Engineer: The target is topoisomerase II from Gammaproteobacteria, possibly just one domain, and the binder is a nanobody, numbered sequentially.

Target: MTTLRIRLELSPAQCLAYYRGVKQAVVARAEDGRTVRFPASELRRFVTPAGVHGSFELRYDDNNKLVSLRRLA

Starting binder: QVQLQESGGGLVQAGGSLRLSCAASGNVSNIVAMGWYRQAPGKERELVASIDREGSTTYADSVKGRFTISRDNAKNTVYLQMNSLKPEDTAVYYCAALYDDSSGDPDDDYGATVYWGQGTQVTVSS

The two are predicted to dock like this:
């Protein structure tokens, strides 16, 4: 089980690209410097009028499969 | 093309309740998400609660368990039920809507527009 933290600062326009399905994956930099990729569908429930902002936790199993994405703050 | 009208603010004692309403009018079919933001004097505007077209909700940590956002699709209206109010909840509360402008420039910026209401004052006395 691997846990990574990322900071997201997505504009409303960037969120609409994910919400409409135009972009399928989110690529972000974790706090430890690793580049992470996860399905954009995982962000749809966090969309607000001003976009997506905050810190998020990603958890991966031992096969590098995403187990969860949750908002920290 | 979209107008947002807030109502329901006012003065209330700590521990009390208020219900805010935000009615959307105009071209409402392309609204993707609606929500409530607040701004206290000397502070930046912050998210309070949001609800998307599919009903998924987001809350600020400071209001979880006390505030509930809901929507009435027939009236194109979102509500914020505010319970157990505290003096630190005192702020101007703004309704916001994310509009998917499919008639914009879809190649580069996807036509996003954010509409804001005029604001409604909520004052919680100790």
């Amino acid at each position: 089980m691997t846990t990574l933290r990322i900071r997201l600062e997505l504009s409303p326009a960037q969120c609409l690209a994910y919400y409409r399905g135009v972009k399928q994956a989110v690529v972000a930099r974790a706090e430890d410097g690793r580049t992470v990729r996860f399905p954009a569908s995982e962000l749809r429930r966090f969309v607000t009028p001003a976009g997506v902002h905050g810190s998020f936790e990603l958890r991966y199993d031992d096969n590098n499969k995403l187990v969860s994405l949750r908002r920290l703050a | 093309q979209v107008q947002l009208q807030e109502s329901g603010g006012g003065l209330v004692q700590a521990g009390g309740s208020l219900r805010l309403s935000c009615a959307a009018s105009g071209n409402v079919s392309n609204i993707v998400a609606m929500g409530w933001y607040r701004q206290a004097p000397g502070k930046e505007r912050e998210l309070v609660a949001s609800i998307d077209r599919e009903g998924s909700t987001t809350y600020a940590d400071s209001v979880k368990g006390r505030f509930t956002i809901s929507r009435d699709n027939a009236k194109n209206t979102v509500y914020l039920q505010m319970n157990s109010l505290k003096p630190e909840d005192t702020a101007v509360y703004y309704c916001a809507a994310l509009y998917d402008d499919s008639s914009g420039d879809p190649d580069d910026d996807y036509g996003a527009t954010v509409y804001w209401g005029q604001g409604t004052q909520v004052t919680v006395s100790s």

Where is the site?

Analyst: It spans target helix residues P12, A13, L16, Y19, R20 and R44 to F46, the V47 to A50 loop, and strand residue R71. All structures and binding outcomes here are computational estimates, not measurements.

Engineer: Is the G35L design a stronger binder than the starting parent?

Analyst: No, it is predicted to be weaker. This CDR1 glycine just grazes target P49, and with leucine no reliable pose emerges. There may be little room here.

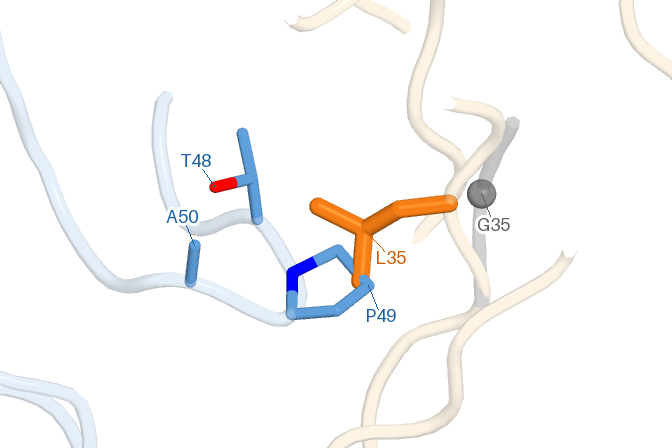
G35L laid onto the parent's pose near target T48, P49 and A50, with the old side chain gray, the new orange and target residues blue. The close-ups each come from a single predicted structure, whose polar contacts are dashed; the text follows the consensus of the predictions, so the two can differ.

Engineer: Is the binder improved by A96F?

Analyst: It appears not; predicted binding worsens. In CDR3, A96 rests against target P49. Phenylalanine leaves the pose uncertain, perhaps because its ring crowds the proline.

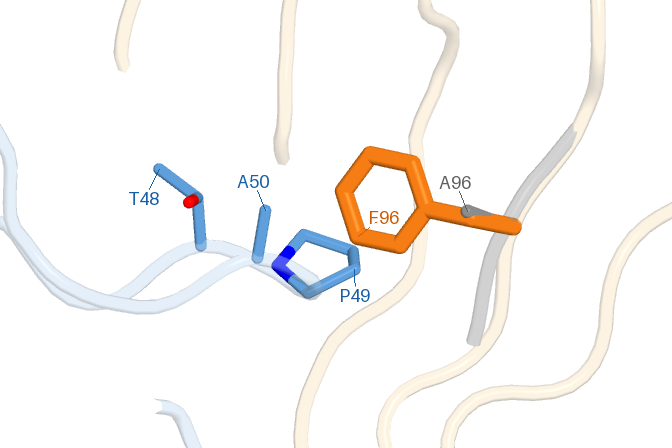
A96F laid onto the parent's pose beside target T48, P49 and A50.

Engineer: Rank L98S against the parent.

Analyst: The parent is predicted to bind more strongly. Its CDR3 leucine touches target L16 and P49. Serine gives no dependable pose, plausibly because that nonpolar bridge disappears.

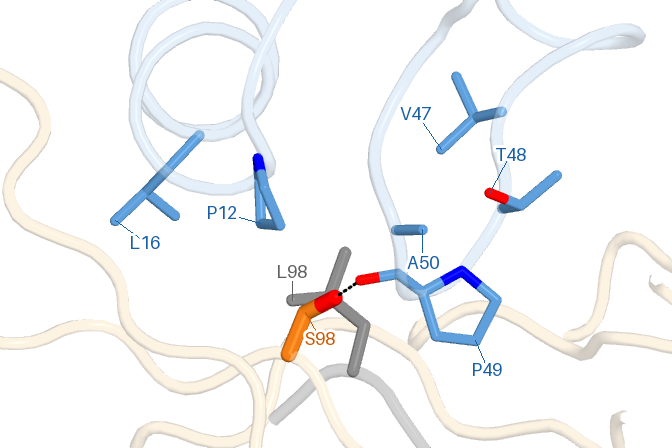
L98S near target P12, L16 and P49.

Engineer: Does L98V make it bind better?

Analyst: No, it binds worse in the prediction, again without a settled pose. Valine is nonpolar but shorter, so leucine's reach probably matters too.

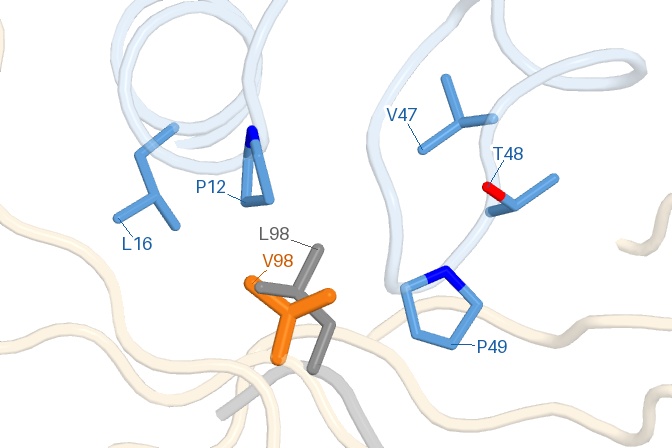
L98V near target P12, L16 and P49.

Engineer: Is D100I stronger than the parent?

Analyst: Yes, it is predicted to be stronger and becomes the parent. The CDR3 aspartate touches target L16 and forms a salt bridge with R20. Isoleucine gives up that bridge and lies against L16 and Y19, hydrophobic neighbors that seem to suit it better.

Elsewhere, binder A33 gains target V47 and T48, and binder T58 gains R71. Binder V32 and L98 lose target L16, and binder L47 loses T48.

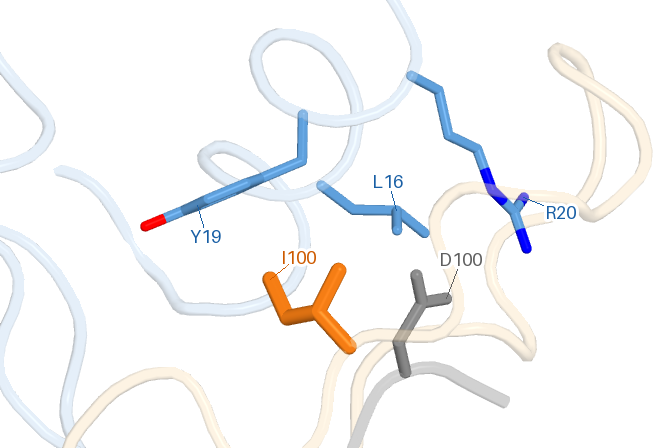
D100I beside target L16, Y19 and R20.

Engineer: Is the binder improved by S56N+V114T?

Analyst: It appears so, with a large predicted gain, and both carry forward. In CDR2, N56 touches target R45 as serine does. In CDR3, V114 contacts target P12, whereas threonine sits against P49 and hydrogen-bonds to its backbone. Binder I100 loses L16. Adding a hydroxyl at similar size could explain the gain, but neither mutation is tested alone.

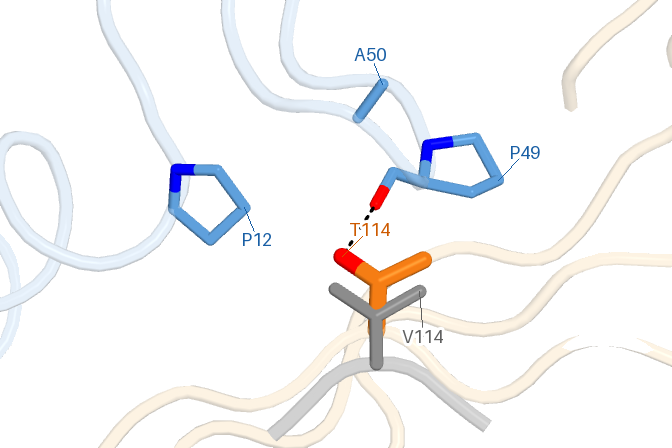
V114T near target P12, P49 and A50.

Engineer: Which binds more strongly, D52E or the parent?

Analyst: The variant is predicted to, so it takes over. The CDR2 aspartate only brushes target R44 and R45, while glutamate settles against R45, and binder I100 regains L16. Extra length probably helps beside this basic patch, though no salt bridge appears.

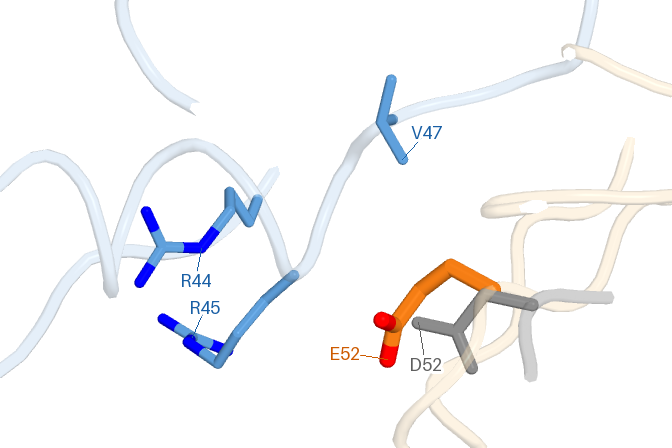
D52E near target R44, R45 and V47.

Engineer: Does S102M+S103G+D108Y make it bind better?

Analyst: Yes, predicted binding goes up, and all three CDR3 mutations stay. Methionine keeps serine's contact with target Y19, offering the ring more nonpolar surface. Position 103 goes from no stable contact to skimming R20, while 108 makes none either way. Binder D109 gains a salt bridge with R20. No single mutation can take the credit.

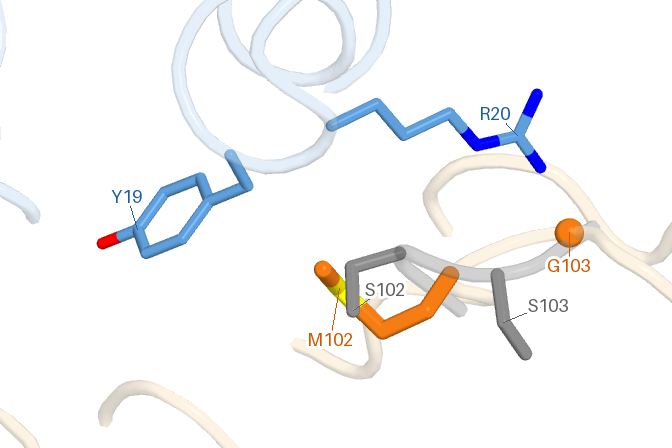
S102M+S103G beside target Y19 and R20.

Engineer: Is S50V a stronger binder than the parent?

Analyst: No, it is computed to be weaker. The CDR2 serine touches target T48, and valine touches both T48 and P49. Binder L47 gains T48 while binder T58 loses it. The branched side chain may disturb the fit around this loop, despite touching more of it.

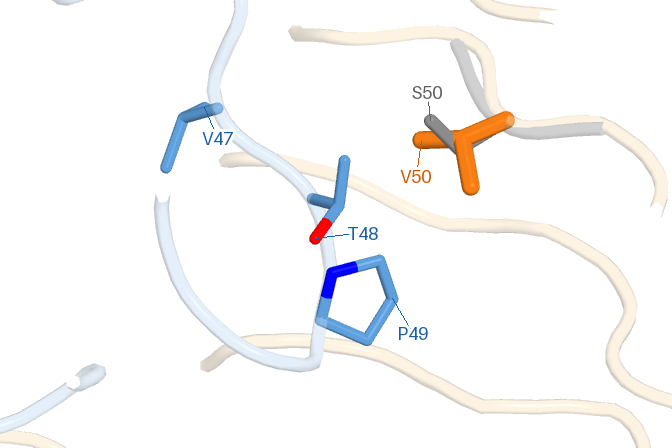
S50V beside target V47, T48 and P49.

Engineer: Is the binder improved by I100L?

Analyst: It appears not; modelled binding worsens. Both isomers touch target L16 and Y19, so the contacts don't explain it. Isoleucine's branching nearer the backbone may fit better.

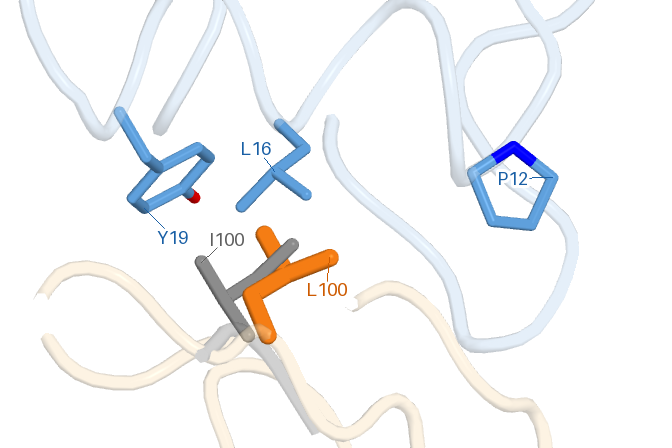
I100L near target P12, L16 and Y19.

Engineer: Rank G103A against the parent.

Analyst: They look equivalent in the prediction, so the parent stays. Alanine loses glycine's glancing contact with target R20, which suggests that contact contributes little.

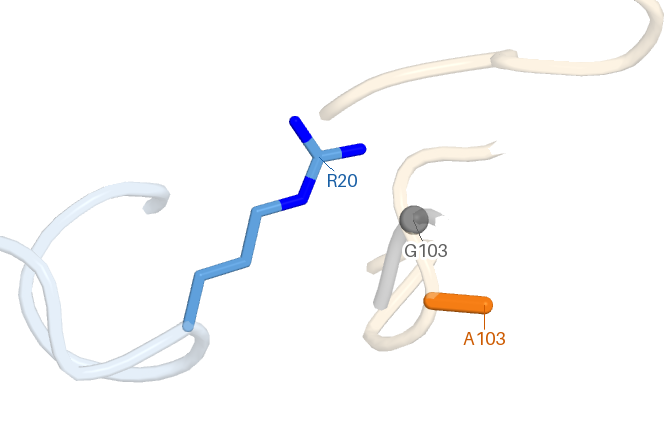
G103A near target R20.

Engineer: Does A96D+G103N make it bind better?

Analyst: No, predicted binding is far worse, with no trustworthy pose. In the parent, A96 meets target P49 and G103 grazes R20. Burying a charge against proline is the likelier problem, and phenylalanine's result also suggests position 96 tolerates little, but asparagine's share is unknown.

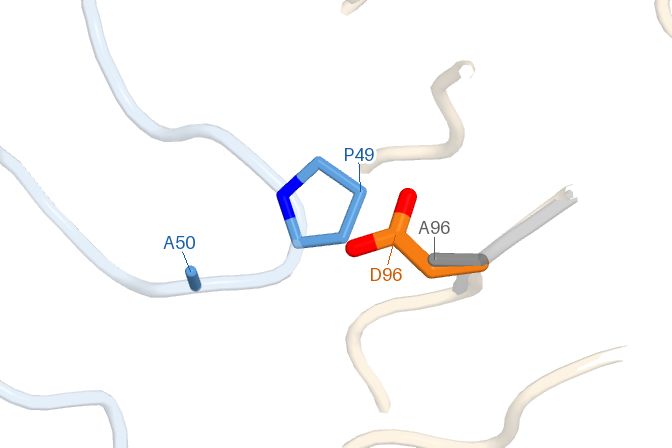
A96D laid onto the parent's pose beside target P49 and A50.

Engineer: Is N56S+I100D+M102S stronger than the parent?

Analyst: No, it is predicted to be much weaker. S56 still touches target R45. D100 keeps L16 but trades Y19 for a salt bridge with R20, and S102 trades Y19 for a hydrogen bond to R20. Binder D101 loses its backbone hydrogen bond to R20, and D109 its salt bridge, although binder L98 gains target L16 and A112 gains A13.

Uncovering Y19 plausibly costs more than the new bonds return. Only position 100 has a separate comparison, which also favors isoleucine.

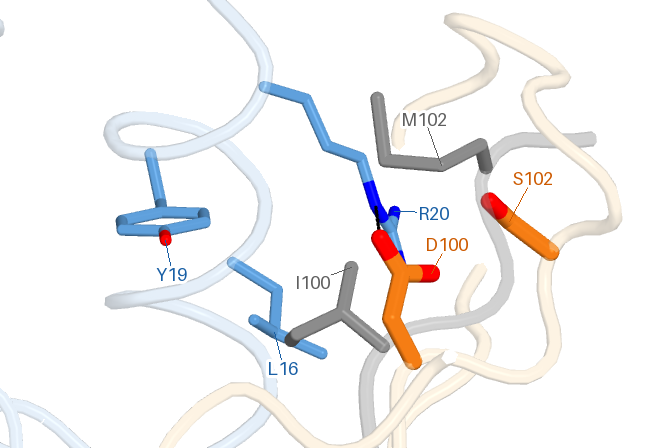
I100D+M102S beside target L16, Y19 and R20.

Engineer: Is the binder improved by M34R+T58Y?

Analyst: It appears not; predicted binding is about the same, and the parent stays. CDR1 position 34 hardly reaches target P49 with either side chain. In CDR2, tyrosine keeps threonine's contact with R71 but loses T48. Framework L47 picks up target T48, while framework Y37 loses its hydrogen bond to T48 and its packing against A50. These shifts may offset each other.

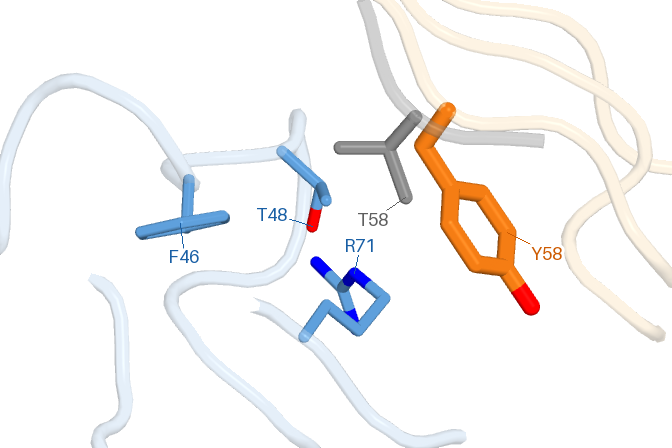
T58Y near target F46, T48 and R71.

Engineer: Which binds more strongly, V32R+G35T+T58S or the parent?

Analyst: The parent, by a wide predicted margin; the variant has no reliable pose. In the parent, CDR1's V32 touches target Y19, G35 skims P49, and T58 meets T48 and R71. Threonine might crowd position 35, as leucine seems to, but a bulky charge at 32 or a lost methyl at 58 could also contribute.

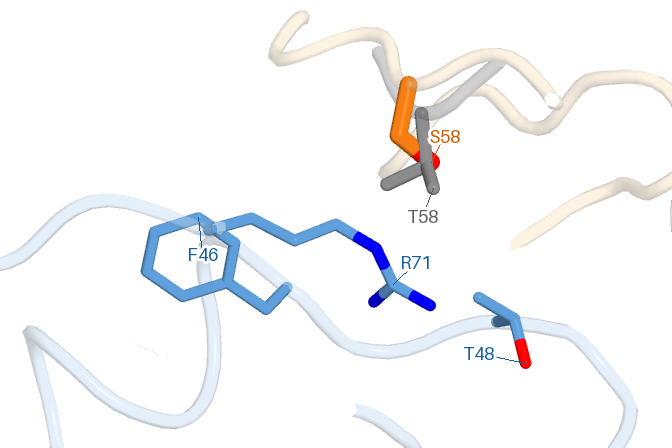
T58S laid onto the parent's pose near target F46, T48 and R71.

Engineer: Does G111W make it bind better?

Analyst: No, it is predicted to bind far worse. This CDR3 glycine lightly touches target L16 and R20, and tryptophan leaves the pose unresolved. The ring may not fit, or the loop may need glycine's flexibility.

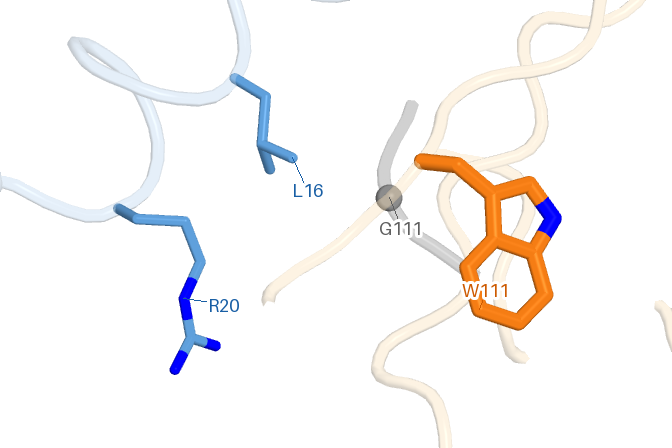
G111W near target L16 and R20.

Engineer: Which design is best overall?

Analyst: The one carrying D52E+S56N+D100I+S102M+S103G+D108Y+V114T. It has a confidently modelled interface and is predicted to bind far better than the start.

Its sequence: QVQLQESGGGLVQAGGSLRLSCAASGNVSNIVAMGWYRQAPGKERELVASIEREGNTTYADSVKGRFTISRDNAKNTVYLQMNSLKPEDTAVYYCAALYIDMGGDPDYDYGATTYWGQGTQVTVSS

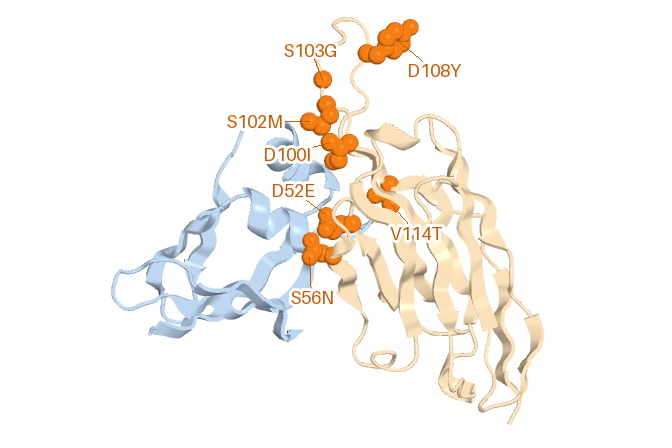
The final complex, with the target pale blue, the binder pale orange and side chains that differ from the start as orange spheres.

Engineer: What does this target want from a binder?

Analyst: The predictions favor well-fitted nonpolar side chains over target P12, L16 and Y19, especially binder L98 and I100, accompanied by V32, M102 and A112. Around target T48 to A50, they favor small residues at binder 35, 50 and 96, with Y37 and T114 supplying hydrogen bonds. In the best design, binder E52 and N56 meet target R45, T58 meets T48 and R71, and D109 and the D101 backbone engage R20. Support for N56, M102 and T114 comes only from combined mutations.

The predictions argue against added bulk at binder 35, 50, 96 or 111, shortening L98, or replacing I100 with leucine or aspartate, even when aspartate offers a salt bridge.